Side-chain requirements of a minibinder for a bacterial GNAT family acetyltransferase

The target is a bacterial GNAT family acetyltransferase, with the sequence: MEYLETPRLILRLWKPEDIDPFHALCSDPEVMEYFPSTLSKEETIAFIERLKANQKKDGYSFMACERKDTGEFVGFVGLSYFTHPTHFSPCVEVGWRLAKKHWGHGFAPEASRAVVDYAFQSLKVSEVVAMTAVENWKSRRVMEKIGMTYNSADDFDHPKVADGHPLKRHVLYRIKPS

The starting minibinder has the sequence: GMTREEEMKAAAAAALVILVALREQNQREMEERGQPDEENASPEDKEFLDLIEALFEAAADVLGIYP

Predicted complex (target, then binder):
């Protein structure tokens, strides 16, 4: 997946111009509220490089998302092959992270719905998951809007969050093709 | 004193600063040679960029930078 289009958004490969606007959102404590820490510029670049490497390896990744009407970078939306040790891995996850100025327009559900459809129709995966810290109700609402379902038996401690951290406990949402 | 884990994370963070600088320098040198596009880079530039990518991956693992 190198390109995907929705009514208002373009999902595309990362380009050098994305570094600064992506760093702005990764350094915003409101955007990063449910992640263990904000990112430096160098850490942001390393994150982008990891996403690009995953695209080469897996054929999909989290993609740069931009608005058609303004050309502005909005954040990322996409798929990731999740292999960290949990009761449900390995799996394909859908994920997103948008700059605060672009919240409230329904962009996350619009883009993530299209990405999930691509996963089912083009990649032929049998299930897509999404996960977040228990208290991240904004992201959980997006998961619900795109038709994902939650079961409390799937709750887990994220293996990459430190033991004892307030964000350790996560919820899992699932969706299968119709 | 610092734990081994804290030492490793500090070293990885320092490495990222150096890796970004090296990549930016390589990009400027490629542009000066009239070859600004990574896709059309020389074999030597491609090998260098592959090494930089591998080092970014290792530093990201130590720092816990995951999608």
């Amino acid at each position: 997946m190198e390109y995907l289009e929705t009514p208002r958004l373009i999902l595309r490969l990362w380009k050098p111009e994305d570094i600064d606007p992506f760093h702005a959102l990764c350094s915003d404590p409101e955007v990063m509220e449910y992640f263990p820490s904000t990112l430096s510029k160098e850490e942001t670049i390393a994150f982008i490089e990891r996403l690009k490497a995953n695209q080469k390896k897996d054929g999909y990744s989290f993609m740069a998302c931009e608005r058609k009407d303004t050309g502005e970078f909005v954040g990322f939306v996409g798929l990731s092959y999740f292999t960290h040790p949990t009761h449900f891995s390995p799996c394909v996850e859908v994920g997103w992270r948008l700059a605060k100025k672009h919240w409230g327009h329904g962009f996350a559900p619009e883009a993530s719905r299209a990405v999930v459809d691509y996963a089912f129709q083009s990649l032929k995966v049998s299930e897509v998951v999404a996960m977040t810290a228990v208290e991240n109700w904004k992201s959980r609402r997006v998961m619900e809007k795109i038709g994902m379902t939650y079961n409390s038996a799937d709750d887990f401690d994220h293996p990459k969050v430190a033991d004892g951290h307030p964000l350790k406990r996560h919820v899992l949402y699932r969706i299968k093709p119709s | 004193g610092m734990t081994r884990e804290e030492e490793m994370k500090a070293a990885a963070a320092a490495a990222l600063v150096i890796l970004v600088a090296l990549r930016e320098q390589n990009q400027r040198e490629m542009e000066e040679r009239g070859q600004p596009d990574e896709e059309n880079a020389s074999p030597e530039d491609k090998e260098f960029l592959d090494l930089i990518e591998a080092l970014f991956e290792a530093a990201a693992d130590v720092l816990g930078i995951y999608p």

All structures and binding outcomes here rest on computed predictions of the interface, untested by experiment.

The first mutant changes binder Leu16 to Lys, and predicted binding is far weaker than for the template, meaning the best design so far, here the starting sequence. Leu16, in the binder's first helix, rests against Glu42, Glu43 and Ala46 of a target helix. With lysine, the binder cannot be placed reliably on the target. A positive charge might seem to suit the glutamates, but the site appears to need the nonpolar shape of leucine more.

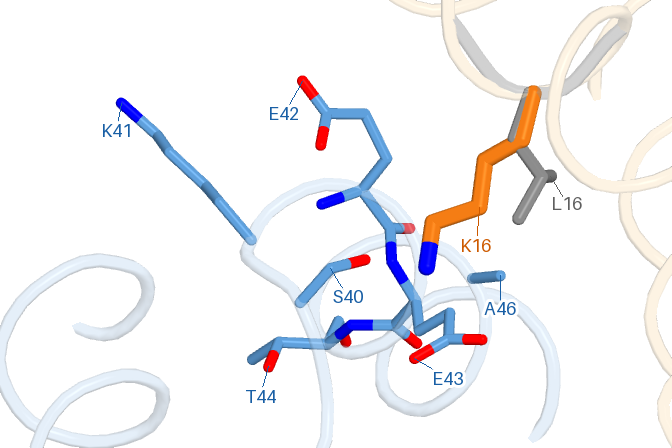
Binder Leu16 to Lys, overlaid on the template's pose near target Glu42, Glu43 and Ala46, with the old side chain gray, the new one orange and target residues blue. These views use one predicted model apiece and draw its polar contacts as dashes; some don't hold up in repeat predictions, and the text doesn't count them.

Mutating binder Leu16 to Gly also brings a large predicted loss. Glycine has no side chain to lay against target Glu42, Glu43 and Ala46, and no dependable binding arrangement emerges. The missing packing is a likely cause, and glycine's flexibility may also loosen the helix. Leu16 stays.

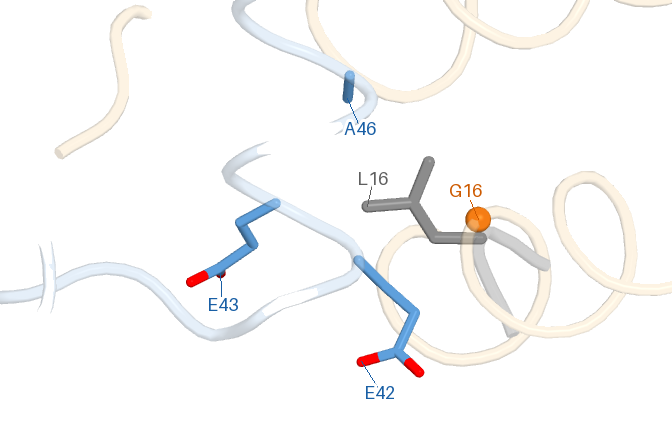
Binder Leu16 to Gly, overlaid on the template's pose beside target Glu42, Glu43 and Ala46.

The next mutant combines Val17 to Arg in the binder's first helix with Ala60 to Ile and Leu63 to Tyr in its second. Predicted affinity decreases sharply, and the template is unchanged. In the template, Val17 lies against target Glu42, while Ala60 and Leu63 only graze target Arg50 and Glu43, respectively. The mutant has no well-defined position on the target. Its larger side chains may crowd the interface, but no single mutation can be blamed.

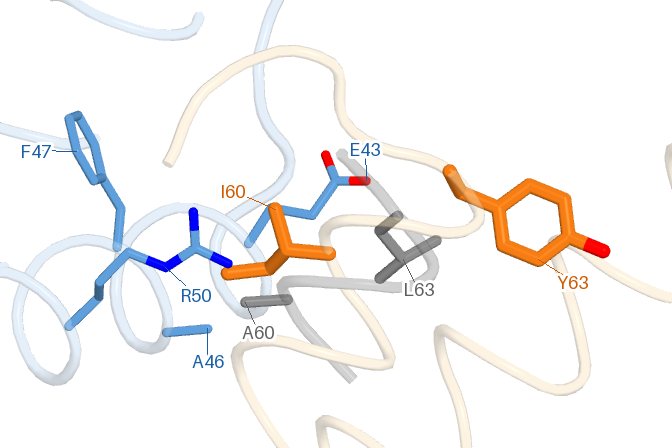
Binder Ala60 to Ile and Leu63 to Tyr, with target Glu43, Ala46, Phe47 and Arg50.

Changing Ala13 to Arg, in the binder's first helix, is predicted to boost binding greatly. Alanine makes no lasting contact with the target, whereas arginine forms a salt bridge with target Glu43. The long, positive side chain probably helps because it reaches the acidic patch from a previously unused position, leaving binder Leu16 in place. This mutant becomes the template.

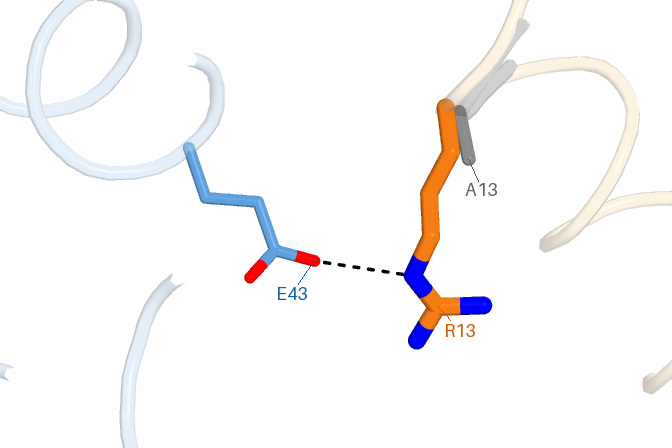
Binder Ala13 to Arg, with target Glu43.

When binder Arg13 is then changed to Gly, predicted binding is weaker. The salt bridge to target Glu43 disappears, and glycine offers no steady contact in its place. This supports the inference that the charge pair contributes to the interface, and Arg13 is retained.

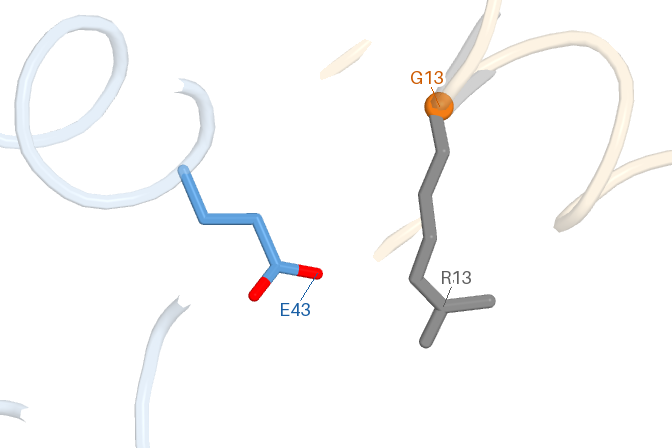
Binder Arg13 to Gly, with target Glu43.

Val20 to Ala and Met30 to Arg in the binder's first helix, together with Glu57 to Ser in the second, leave predicted affinity about the same. Val20 sits against target Ile45, which alanine only brushes, and position 30 has no stable target contact in either form. Serine replaces the salt bridge from Glu57 to target Arg50 with a hydrogen bond and keeps the backbone hydrogen bond. Elsewhere, binder Gln27 meets target Pro16, and binder Glu38 and Asp50 gain salt bridges to target Lys52 and Lys56. These gains may offset the losses. The mutations are not carried forward.

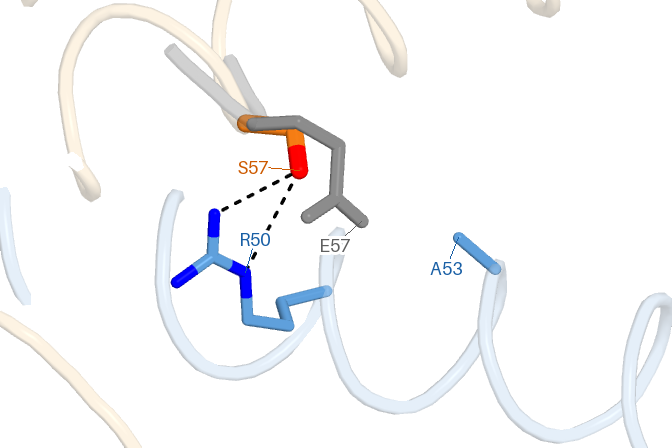
Binder Glu57 to Ser, with target Arg50 and Ala53.

Ala60 to Leu, in the binder's second helix, gives a large predicted gain. Alanine hardly reaches target Arg50, but leucine packs against both Arg50 and Ala46, plausibly filling spare room beside the hydrocarbon stem of the arginine. Other contacts shift as well. Binder Asp61 gains a salt bridge to target Lys160, and binder Leu63 and Ile65 settle against target Glu43 and Leu39. Meanwhile, binder Leu16 and Phe56 lose touch with target Ala46 and Ile45, respectively, and binder Glu57 loses its backbone hydrogen bond to Arg50. The earlier isoleucine at position 60 came with other mutations, so it cannot show whether leucine's particular shape is needed. The Leu60 mutant is the new template.

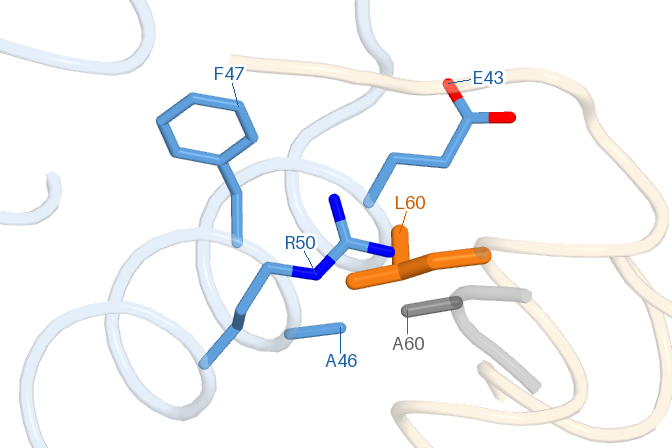
Binder Ala60 to Leu, with target Glu43, Ala46, Phe47 and Arg50.

With binder Glu57 to Ser as the only mutation, predicted binding is essentially unchanged. The salt bridge to target Arg50 gives way to a marginal contact, while binder Pro67 gains packing against target Phe47. Both mutants carrying this serine fare about as well as their templates, suggesting that this salt bridge is dispensable. The template keeps Glu57.

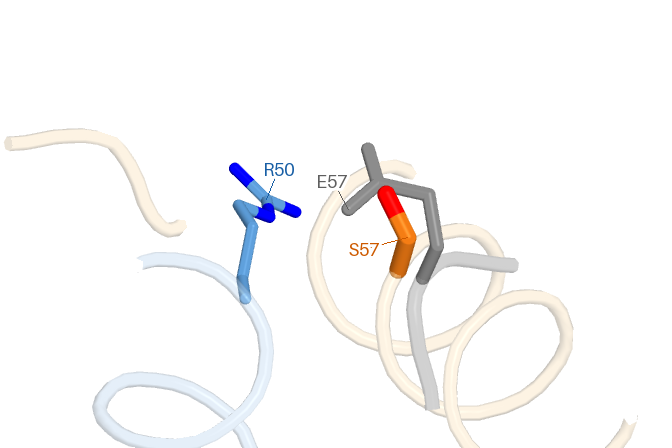
Binder Glu57 to Ser, with target Arg50.

Tyr66 to Phe, in the binder's C-terminal loop, makes no appreciable difference to predicted affinity. Either ring nestles against the target loop residues Phe35, Pro36, His158, Lys160 and Val161. The aromatic ring therefore seems to supply the interaction, with little help from the hydroxyl group. Tyr66 remains.

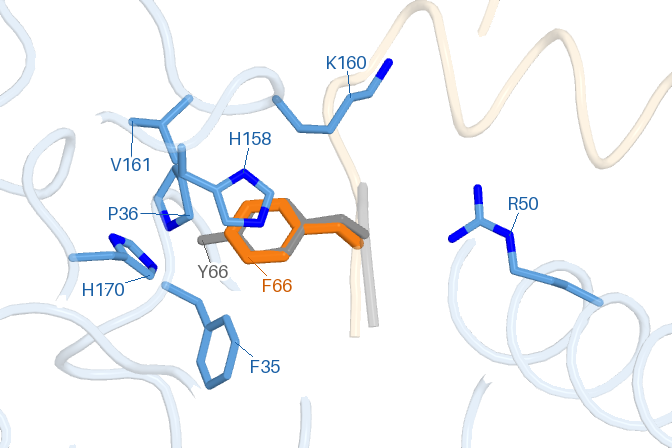
Binder Tyr66 to Phe, with target Phe35, Pro36, His158, Lys160 and Val161.

Combining Glu53 to Gly and Leu63 to Pro in the binder's second helix with Ile65 to Arg in the following loop is predicted to diminish binding severely. In the template, Glu53 touches target Ala53 and Leu63 touches target Glu43. Ile65 lies against target Leu39, Glu43 and Phe47 and makes a backbone hydrogen bond to Arg50. The mutant yields no trustworthy model of the complex. Glycine and proline can both destabilize a helix, and arginine brings charge to a partly hydrophobic patch near target Arg50, so any of them could be responsible. None is kept.

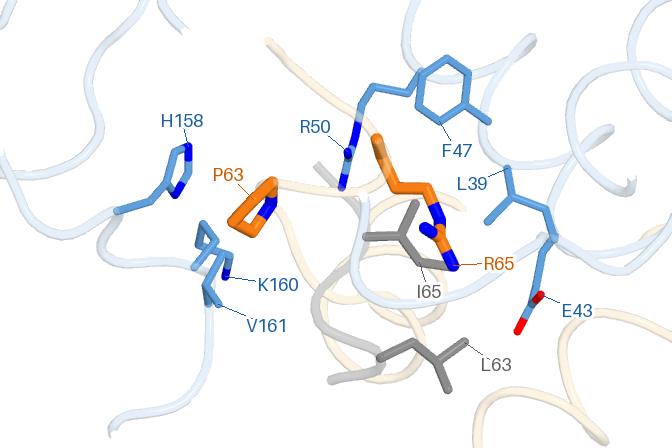
Binder Ile65 to Arg and Leu63 to Pro, overlaid on the template's pose near target Leu39, Glu43, Phe47 and Arg50.

Another mutant changes binder Leu16 to Ile, Arg23 to Pro and Tyr66 to Met, and its predicted binding is much weaker. Isoleucine still contacts target Glu42 and Glu43 and adds Ala46. Proline removes the packing and salt bridge between Arg23 and target Glu49, and may distort the first helix. Methionine retains target Phe35, His158 and Val161 and gains a backbone hydrogen bond to Arg50, but loses Pro36 and Lys160. This mutant cannot separate these effects, and the template stands.

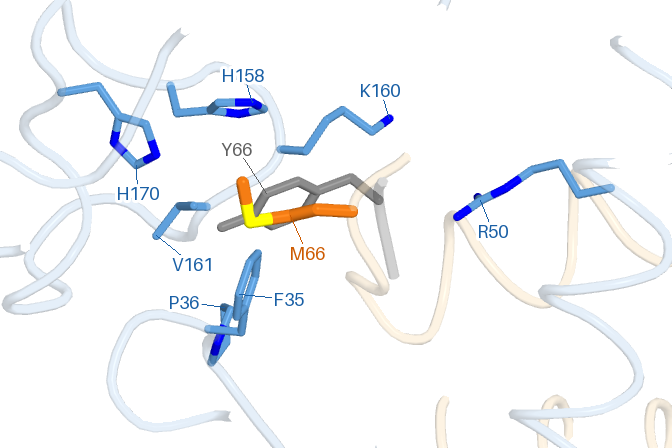
Binder Tyr66 to Met, with target Phe35, Pro36, Arg50, His158, Lys160 and Val161.

The binder mutations Glu38 to Tyr, Asp61 to Tyr and Pro67 to Asp together produce a large predicted loss. Glu38, in the loop between the helices, lies near the like charge of target Glu49, so replacing it might have helped. However, Asp61 in the second helix pairs with target Lys160, and the terminal Pro67 rests on target Phe62. The mutant's placement is too uncertain to read new contacts. Losing the salt bridge or putting a carboxylate beside an aromatic surface could explain the result, and the mutations are set aside.

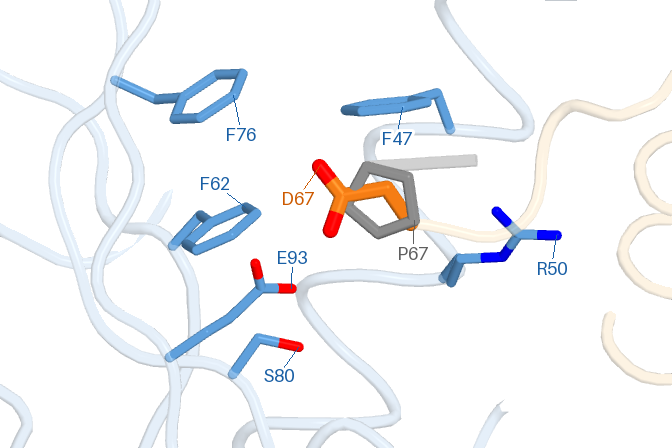
Binder Pro67 to Asp, overlaid on the template's pose near target Phe47, Arg50, Phe62 and Glu93.

On mutation of binder Leu16 to Arg, predicted affinity decreases steeply. Where leucine packs against target Glu42 and Glu43, arginine leaves the binder without a reliable docked position. As with lysine, a complementary charge apparently cannot replace a close nonpolar fit, even though arginine is favored a helical turn away at position 13. Leucine is retained.

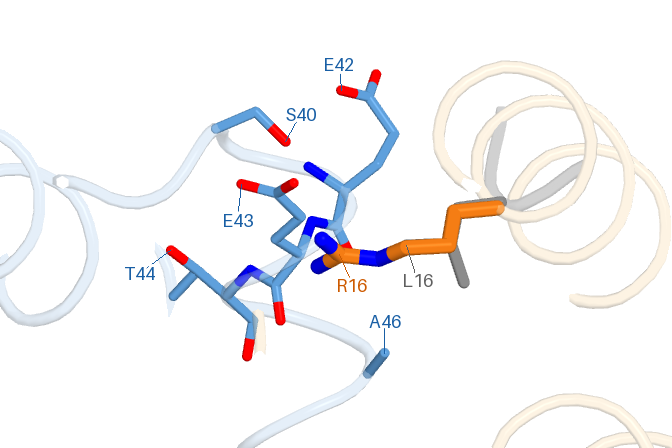
Binder Leu16 to Arg, overlaid on the template's pose near target Glu42, Glu43 and Ala46.

Binder Val17 to His leaves predicted binding much as it was. Histidine leans on target Glu42 just as valine does, despite being larger and more polar. The position appears tolerant of different side chains, and the mutation is not adopted.

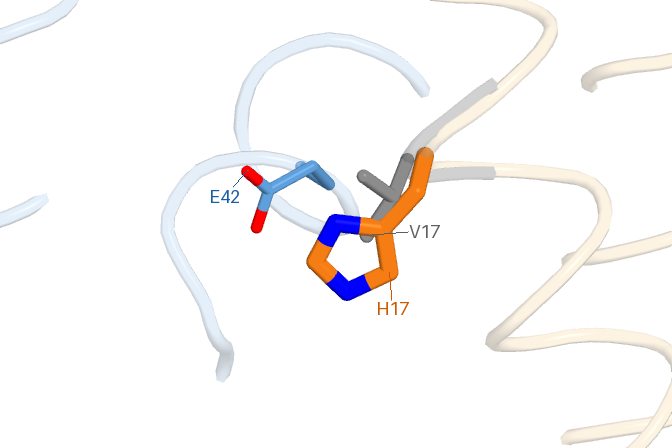
Binder Val17 to His, with target Glu42.

With binder Val17 to Glu, Arg23 to Lys and Glu53 to Tyr, predicted affinity increases. Glu17 keeps the packing against target Glu42, although it brings like charges together. Lys23 only skims target Glu49, giving up arginine's salt bridge but also its closeness to the positive target Lys52. Tyr53 packs against Glu49, whereas Glu53 touched target Ala53, and binder Pro67 gains a backbone hydrogen bond to target Arg50. The ring's packing and the relief of repulsion near Lys52 may outweigh the costs, but no variant isolates either. All three mutations enter the template.

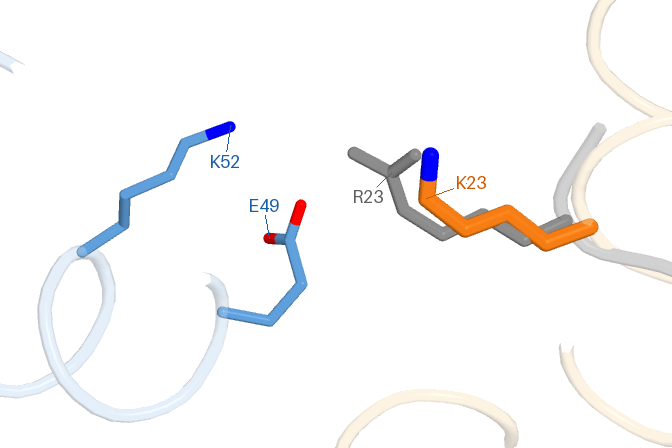
Binder Arg23 to Lys, with target Glu49 and Lys52.

Binder Leu16 to Ile, now made alone, is predicted to diminish binding greatly. Isoleucine keeps the contacts with target Glu42 and Glu43 and adds Ala46, while binder Pro67 loses its backbone hydrogen bond to target Arg50. These contacts do not readily explain so large an effect. Isoleucine branches closer to the backbone, which may suit the helix or the local fit less well. This mutation may also have contributed to the earlier combined mutant's result, and Leu16 is kept.

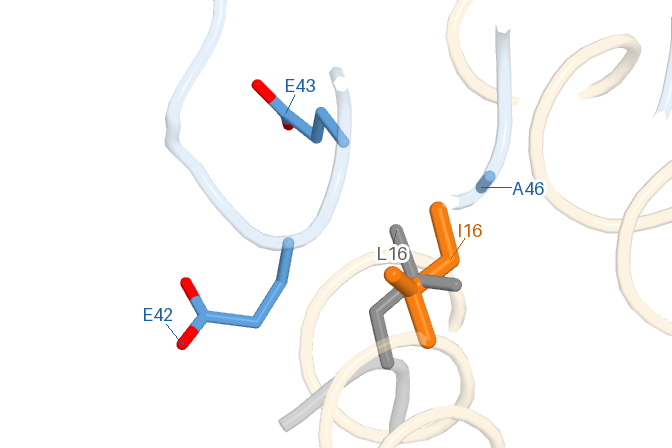
Binder Leu16 to Ile, with target Glu42, Glu43 and Ala46.

The best design overall carries Ala13 to Arg, Val17 to Glu, Arg23 to Lys, Glu53 to Tyr and Ala60 to Leu. Its interface is modelled with confidence, and its predicted binding is far stronger than that of the starting design.

Its sequence is: GMTREEEMKAAARAALEILVALKEQNQREMEERGQPDEENASPEDKEFLDLIYALFEAALDVLGIYP

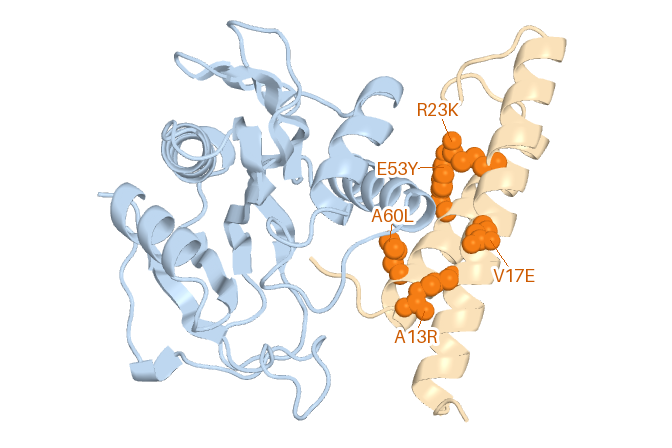
The whole final complex, with the target pale blue, the binder pale orange and the side chains that differ from the start as orange spheres.

Against this target, the predictions favor nonpolar packing along the charged helical stretch from Glu42 to Arg50. The clearest preferences in the binder are leucine at 16 against target Glu42 and Glu43, leucine over alanine at 60 against Ala46 and Arg50, and arginine at 13 to pair with Glu43. Binder Val20, Phe56 and Leu63 extend this surface, as does Tyr53, whose benefit is seen only in combination. At the binder's C-terminal end, the favored model has Asp61 paired with target Lys160, nonpolar Ile65 and Pro67 against the patch of target Leu39, Phe47 and Phe62, and an aromatic ring at 66 among the target loops.

Binder positions 17 and 57 appear to allow more freedom. The predictions disfavor a positive charge, glycine or even isoleucine at 16. From combined mutants only, they also argue against proline or glycine in the contacting helices and charged residues at 65 or 67.